Designing a small helical binder for a bacterial site-specific integrase

The target was a bacterial site-specific integrase, or possibly one domain of it, from a class of enzymes that cut and rejoin DNA at defined sequences. The site was a mostly helical surface where hydrophobic side chains lay among lysines, arginines and a few acidic residues.

Target sequence: MATASRYSLNKNKYLLAPEQERLRKILTDFQDKDPRNCLIMWVALRTGARAQEVLNLQKADLNSYDESIFIRGLKNSNDREIPIHSDIFARLHRFAEQQSGTKLFDISYNRLYQVWEMYRPVPKKFHSLRHTFAIELYQKTKDLRLVQVALGHRNIANTMVYADYVYSQQELRKLIL

Starting binder, 63 residues: MTEAQRNQAAIDAVIDRYFQNREFKSEDEAEAFFEAQGLPPLREVLLRELFPEYLEEYRRRAR

Folding the sequences together gives this model.
């Protein structure tokens, strides 16, 4: 059953601009105290990776030359490489040097949701970070194909939701009229 | 053990107590559990126990 909201994404599914600002402030305030968990949130916010994709990251997936992260797609998703701001990448690289195994983040899926409960600015699901990334990337570039590539979508239909929802009535009036 | 490592362990311990060491099948189940218990928000509990200097700011924003 896939009848409701086929081309729309309601506001409960992504972070609004003030909510994003609150999250960035919370992460900045705690990133020295709780680097593992804050870096997980920064990576999700800045790459749009799904929870399991973040948890699957390995230390070797960090590309110091390009300051980018290689994200291994899940079963129905493509691999992709996403650039990250230098300051966050530097923190991530230092964190990785302190980890003894091959995994970047050695926590369970269940713990990830518990940590998200601690850091979330509003009662929205962890997946809202991926939607937020996609919406912001589309708003900045107006390039749905780029969003498709960045999210690892094999089928553009899965990406179409971001094109429809981004336009508010105020925005539509500006663009059409 | 670095301060970050001590904080990580302390945060994990508070989270374990808050959720009674339960594993949830979904975010919806976890949220339902939290709401049914009538507990204060997890962040408030964590700030009160581990980072009280941020608690007043958190409470101001929650109003």
């Amino acid at each position: 059953m896939a009848t409701a909201s086929r081309y729309s994404l309601n506001k409960n599914k992504y972070l609004l601009a003030p909510e994003q600002e609150r999250l960035r402030k919370i992460l900045t305030d705690f990133q020295d105290k709780d680097p593992r968990n804050c870096l997980i949130m920064w990576v999700a916010l800045r790459t749009g990776a799904r929870a399991q994709e973040v948890l699957n990251l390995q230390k070797a997936d960090l590309n110091s030359y390009d300051e980018s992260i290689f994200i291994r797609g899940l079963k129905n998703s493509n691999d992709r490489e996403i650039p990250i701001h230098s300051d966050i990448f530097a923190r991530l690289h230092r964190f990785a040097e302190q980890q003894s195994g091959t995994k970047l983040f050695d926590i369970s899926y269940n713990r990830l949701y518990q940590v998200w409960e601690m850091y979330r600015p509003v009662p929205k699901k962890f997946h809202s970070l991926r939607h937020t990334f996609a919406i912001e990337l589309y708003q900045k570039t107006k390039d749905l194909r780029l969003v498709q590539v960045a999210l690892g979508h094999r089928n553009i239909a899965n990406t179409m939701v971001y094109a429809d929802y981004v336009y508010s009535q105020q925005e539509l009036r500006k663009l059409i009229l | 053990m670095t301060e970050a490592q001590r904080n990580q362990a302390a945060i994990d311990a508070v989270i374990d107590r808050y959720f009674q060491n339960r594993e949830f099948k979904s975010e919806d189940e976890a949220e339902a559990f939290f709401e049914a218990q009538g507990l204060p928000p997890l962040r408030e509990v964590l700030l009160r126990e581990l980072f009280p200097e941020y608690l007043e700011e958190y409470r101001r924003r929650a109003r």

The binder's four helices met two stretches of the target, roughly Arg22 to Arg36 and Asn110 to Phe126. All structures and binding effects described here were computed, not measured. Each mutant was made from, and compared with, the reference, meaning the best design up to that point.

1. Changing Arg43 to Met, in binder helix 3, gave a far poorer predicted binder. The arginine had hydrogen-bonded to the backbone of target Met118 and Arg120, and a methionine side chain cannot donate such bonds. Their loss was the likely cause, though the mutant could not be placed reliably on the target.

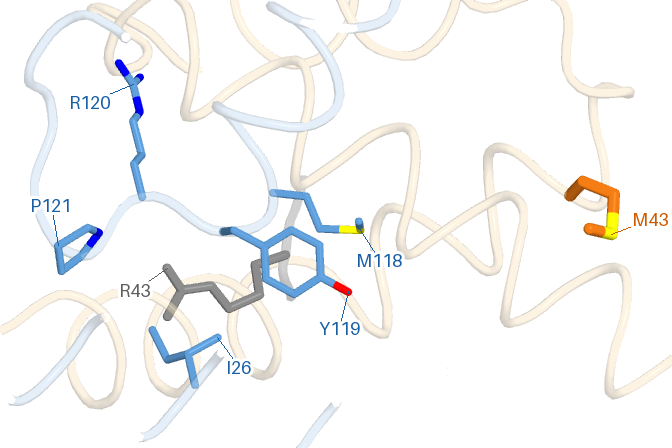
Arg43 to Met, laid onto the earlier design's pose, with the old side chain gray, the new one orange and target residues including Met118 and Arg120 blue. Only one of the repeated predictions is pictured each time, with dashes for its possible hydrogen bonds; the text counts only contacts that most of the models share.

2. Glu27 to Lys in helix 2, together with Arg43 to Lys, made a poorer predicted binder. Glu27 had rested against target Tyr113, Lys125 and Phe126 and bonded to the Phe126 backbone, whereas lysine put a positive charge near target Arg120. Lys43 lost the arginine's backbone bonds and only grazed the surface. Either mutation could have been responsible.

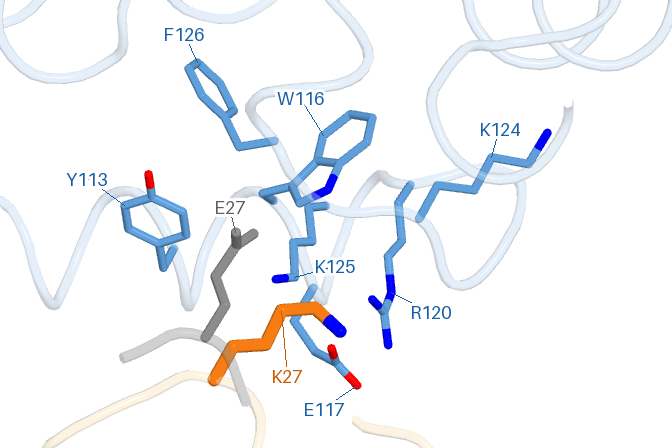
Glu27 to Lys, with target Tyr113, Arg120, Lys125 and Phe126.

3. With Glu27 to Val alone, the design was a poorer predicted binder. Valine made only faint contact with target Arg120, and the bond to the Phe126 backbone disappeared. Binder Phe24 and Asp28 also lost their links to target Asn110 and Lys125, respectively, suggesting that the glutamate helped seat this whole region.

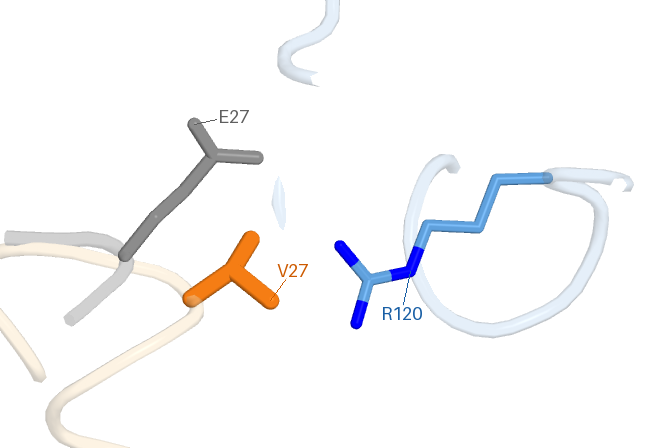
Glu27 to Val near target Arg120, with the old binder laid onto the new pose.

4. The mutant combining Ala4 to Arg in helix 1 with Glu27 to Asp was a poorer predicted binder. Arg4 stayed against target Pro35 and added a hydrogen bond to Gln98. Asp27 kept the negative charge and touched target Tyr113 and Lys125, but no longer bonded to the Phe126 backbone. Aspartate may have been too short, although neither mutation was tested alone.

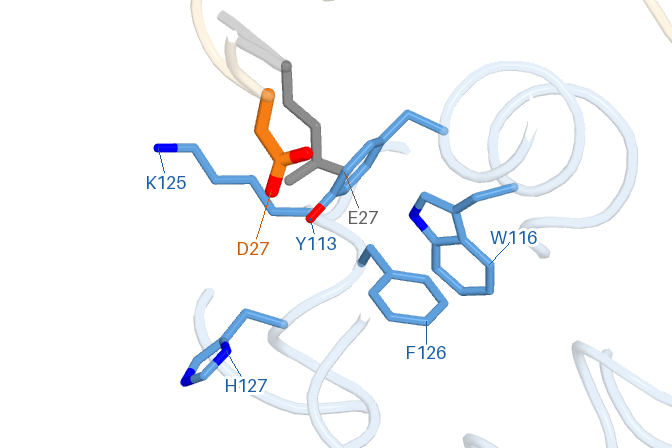
Glu27 to Asp, with target Tyr113, Lys125 and Phe126.

5. Glu57 to Tyr, in helix 4, produced a better predicted binder, which became the reference. The glutamate had hardly reached target Lys25, while the tyrosine lay against it, as aromatic rings often do with lysine's long chain. Next door, binder Tyr58 gained contact with target Ile26 and a hydrogen bond to Asp29, so helix 4 appeared to sit more snugly.

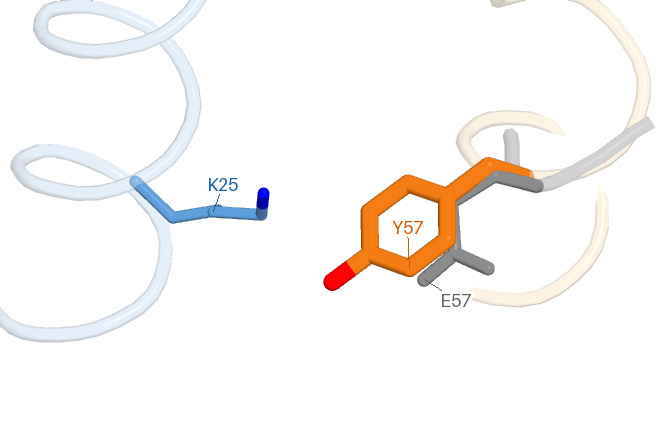
Glu57 to Tyr beside target Lys25.

6. Pairing Asn7 to Gln in helix 1 with Glu27 to Tyr yielded a poorer predicted binder. Gln7 preserved the hydrogen bond to the backbone of target Lys33. Tyr27 leaned on target Trp116, Arg120 and Lys125 but gave up the Phe126 backbone bond. That loss was a plausible cause, though contacts also shifted elsewhere and Gln7 could have contributed.

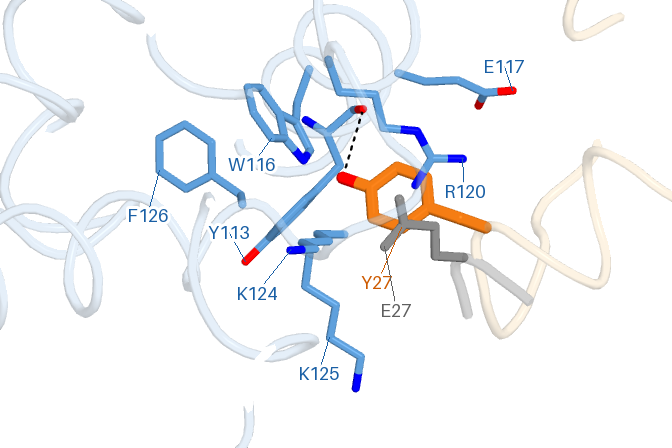
Glu27 to Tyr among target Trp116, Arg120, Lys125 and Phe126, with the old binder laid onto the new pose.

7. Asp28 to Gly in helix 2, plus Arg43 to Glu, resulted in a far poorer predicted binder. No dependable bound structure emerged. Glycine could not replace Asp28's salt bridge to target Lys125 and tends to loosen helices, while glutamate could not donate Arg43's hydrogen bonds to the backbone of target Met118, Tyr119 and Arg120. Both changes may have hurt.

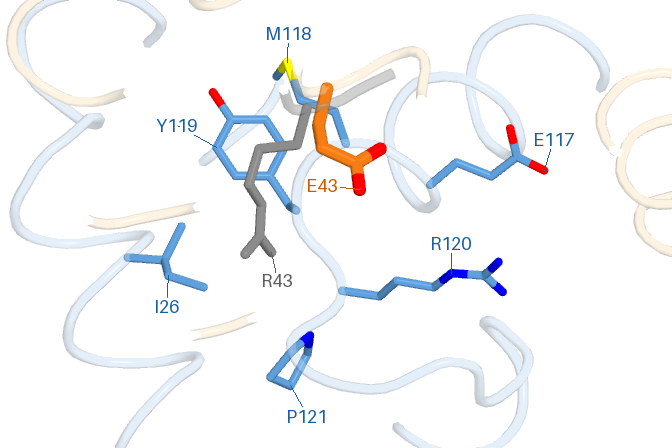
Arg43 to Glu, with target Met118, Tyr119 and Arg120.

8. Mutating Tyr58 to Arg, in helix 4, left a far poorer predicted binder. The tyrosine had covered target Ile26 and hydrogen-bonded to Asp29. Arginine instead ended up near target Arg22, and binder Tyr57 came away from target Lys25. Charge repulsion probably added to the cost of the lost packing.

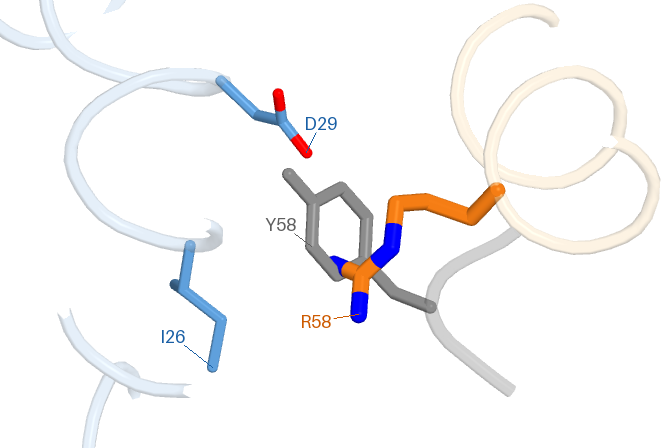
Tyr58 to Arg near target Ile26 and Asp29, with the old binder laid onto the new pose.

9. The Tyr54 to Arg mutant, also in helix 4, was a poorer predicted binder. Tyrosine had spanned target Asp29, Phe30 and Lys33, with a hydrogen bond to the lysine. Arginine formed a salt bridge with Asp29, but this apparently did not make up for losing those contacts and placing a positive charge beside Lys33.

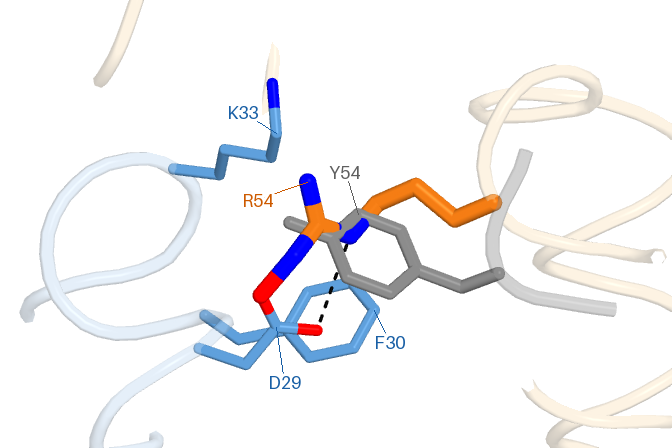
Tyr54 to Arg, with target Asp29, Phe30 and Lys33.

10. Phe51 to Asp, in the loop before helix 4, made the design a far poorer predicted binder. Aspartate gained a salt bridge to target Lys33 but abandoned the phenylalanine's contact with Phe30, and parts of binder helix 1 lost contacts too. Hydrophobic cover for Phe30 seemed to be worth more than a charge pair.

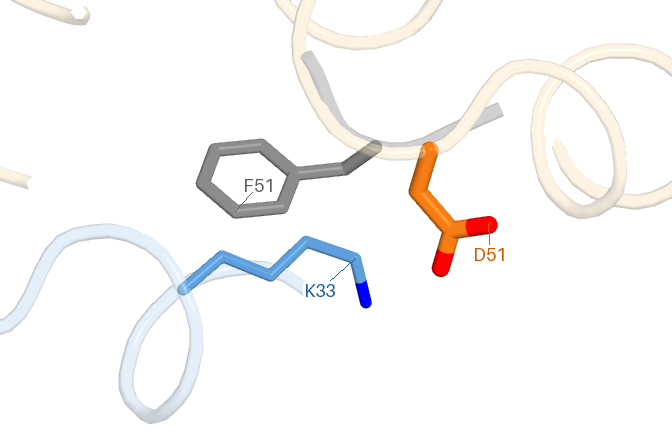
Phe51 to Asp beside target Lys33, with the old binder laid onto the new pose.

11. Switching Gln8 to Trp in helix 1 gave a far poorer predicted binder. Glutamine had touched target Arg36, and tryptophan kept that contact while adding Pro35 and Phe95. Nothing was lost elsewhere, so the contacts did not explain the drop.

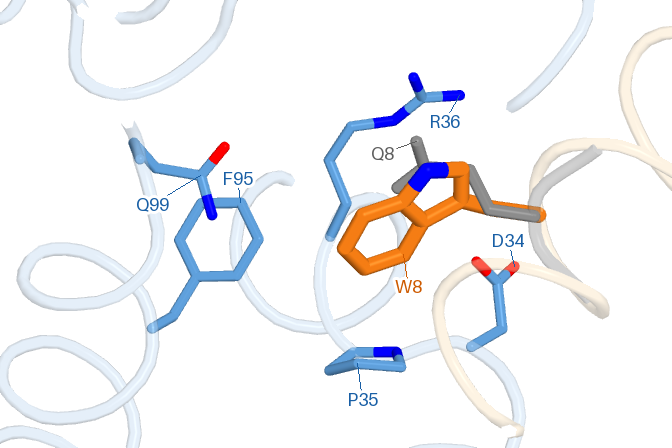
Gln8 to Trp, with target Pro35, Arg36 and Phe95.

12. Leu46 to Val in helix 3 and Arg61 to Glu in helix 4 together made a better predicted binder, and both were carried forward. Position 46 still met target Met118, and position 61 still met target Arg22. Replacing a positive charge with a negative one beside that arginine was chemically favorable, but the pairing left each mutation's share unknown.

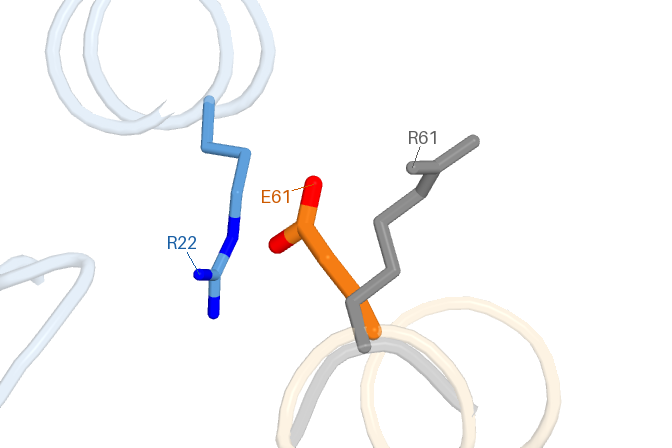
Arg61 to Glu beside target Arg22.

13. After Glu31 to Gln in helix 2, predicted binding was about the same, and the reference stood. The salt bridge to target Arg120 dwindled to a glancing contact. It apparently contributed little, as is common for charge pairs that compete with water.

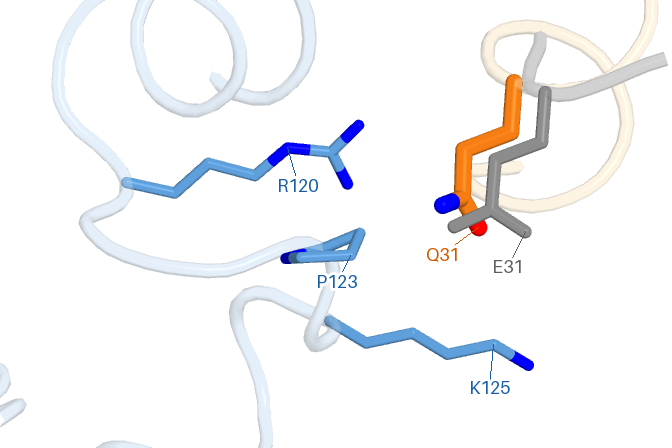
Glu31 to Gln, with target Arg120, Pro123 and Lys125.

14. Phe34 to Arg, in helix 2, led to a better predicted binder and a new reference. Phenylalanine had only brushed target Glu117. Arginine sat near the positive target Arg120, and binder Glu31 now lay near the negative Glu117. Both pairings would normally repel, so the contacts left this gain unexplained.

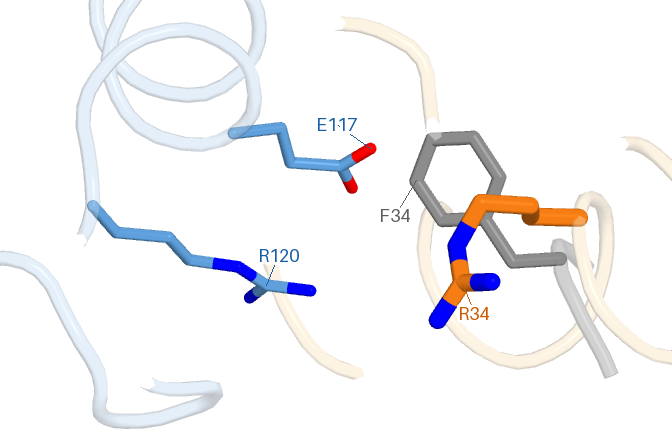
Phe34 to Arg, with target Glu117 and Arg120.

15. Glu31 to Gln, now tested alongside binder Arg34, gave a comparable predicted binder and was not kept. The neutral amide removed both the attraction to target Arg120 and the repulsion from Glu117. These effects may have cancelled, or both may have been small.

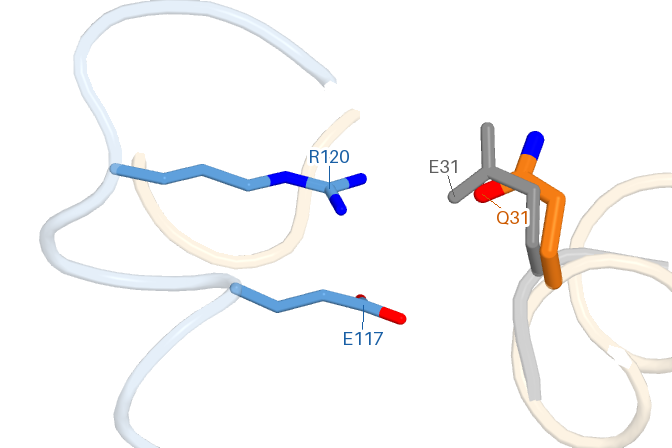
Glu31 to Gln, with target Glu117 and Arg120.

16. Reverting Tyr57 to Glu left predicted binding essentially unchanged, so tyrosine stayed. Glutamate formed a salt bridge with target Lys25 but also approached Asp29, and binder Tyr58 lost its hold on target Ile26 and Asp29. The salt bridge, absent from the starting design, may explain why glutamate matched tyrosine in this later background.

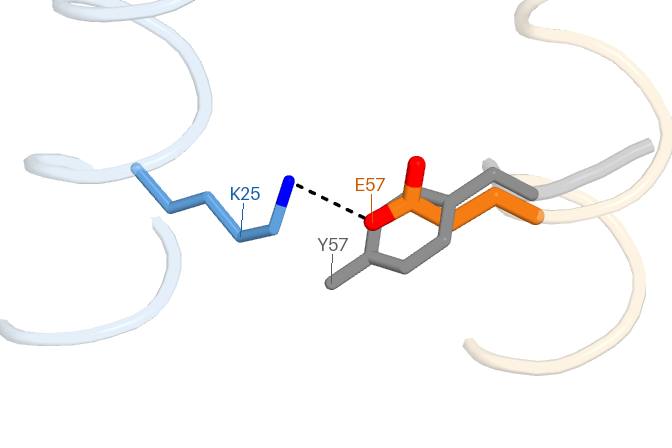
Tyr57 to Glu beside target Lys25.

17. With Leu42 to Lys in helix 3, the mutant was a far poorer predicted binder. Like leucine, lysine lay against target Glu117 and Met118, and it added a salt bridge to Glu117 and a hydrogen bond to the Gln114 backbone. However, binder Glu23 slipped off target Asn110, and binder Arg43 lost its packing against Met118. The cost of partly burying a charge may have outweighed the new bonds.

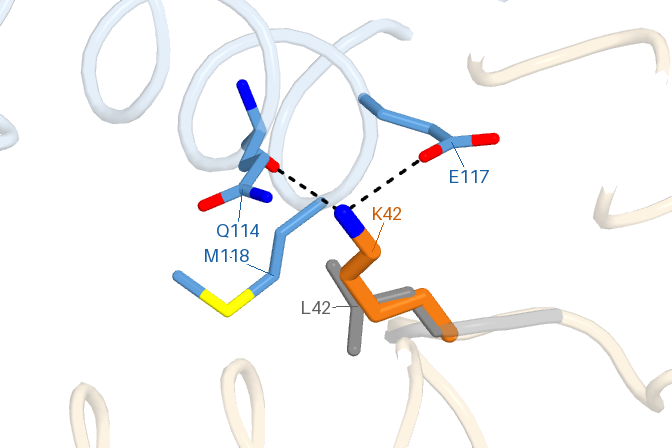
Leu42 to Lys, with target Gln114, Glu117 and Met118.

18. Asp12 to Trp, in helix 1, made neither a better nor a poorer predicted binder and was not adopted. Salt bridges to target Arg36 and Arg111 gave way to packing against Asn37, Arg111 and Val115. The large ring seemed to compensate for the lost charge pairs.

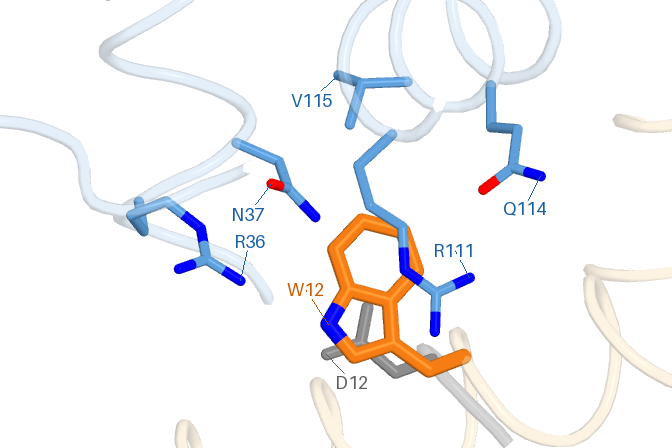
Asp12 to Trp, with target Arg36, Asn37, Arg111 and Val115.

19. Tyr54 to Asn gave a predicted binder on a par with the reference, which was retained. Asparagine still touched target Phe30 and hydrogen-bonded to Lys33, while binder Glu53 picked up a salt bridge to that lysine. Taken with mutant 9, this suggested that those contacts, and the absence of a positive charge, mattered more than the ring.

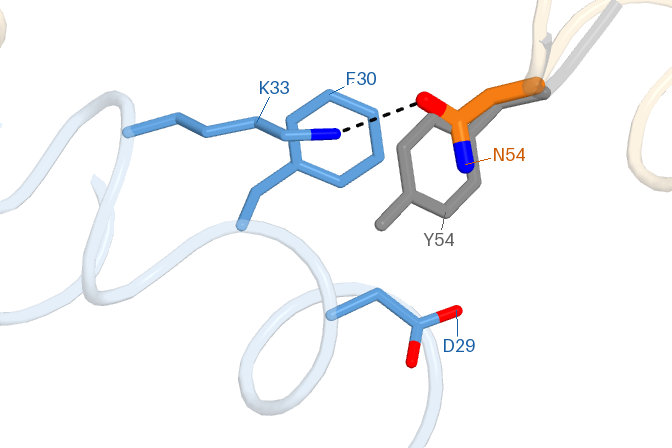
Tyr54 to Asn, with target Asp29, Phe30 and Lys33.

The best design overall was mutant 14, carrying Phe34 to Arg, Leu46 to Val, Glu57 to Tyr and Arg61 to Glu. It was a far better predicted binder than the start, with a confidently modelled interface.

Final sequence: MTEAQRNQAAIDAVIDRYFQNREFKSEDEAEAFREAQGLPPLREVVLRELFPEYLEYYRREAR

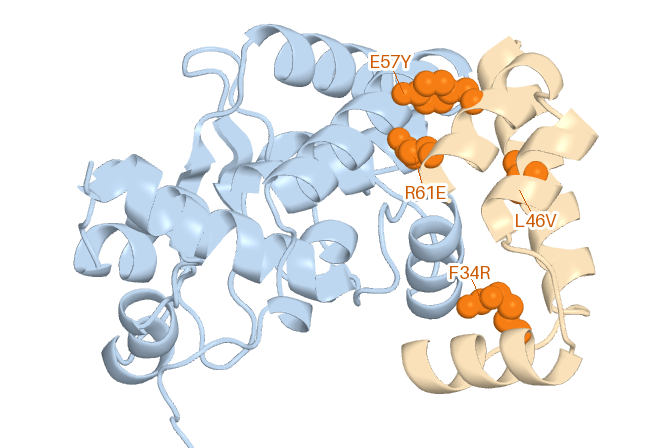
The whole final complex, with the target pale blue, the binder pale orange and the side chains that differ from the start as orange spheres.

The predictions favored a binder that hydrogen-bonded to the target's backbone through two long, charged side chains: Arg43, reaching target Met118 to Arg120, and Glu27, reaching target Phe126. Every mutant that altered either fared worse. They also favored hydrophobic side chains at binder position 42, against target Met118, and position 51, against target Phe30, along with Tyr58 against target Ile26 and Asp29.

Other binder positions allowed more choice. Position 54 accepted tyrosine or asparagine, 12 aspartate or tryptophan, 31 glutamate or glutamine, and 57, in the final background, tyrosine or glutamate. Val46 and Glu61 were favored as a pair, and Arg34 for reasons that remained unclear. The predictions argued against positive charges at positions 42, 54 and 58, aspartate at 51 and tryptophan at 8, even where these added a salt bridge or extra packing.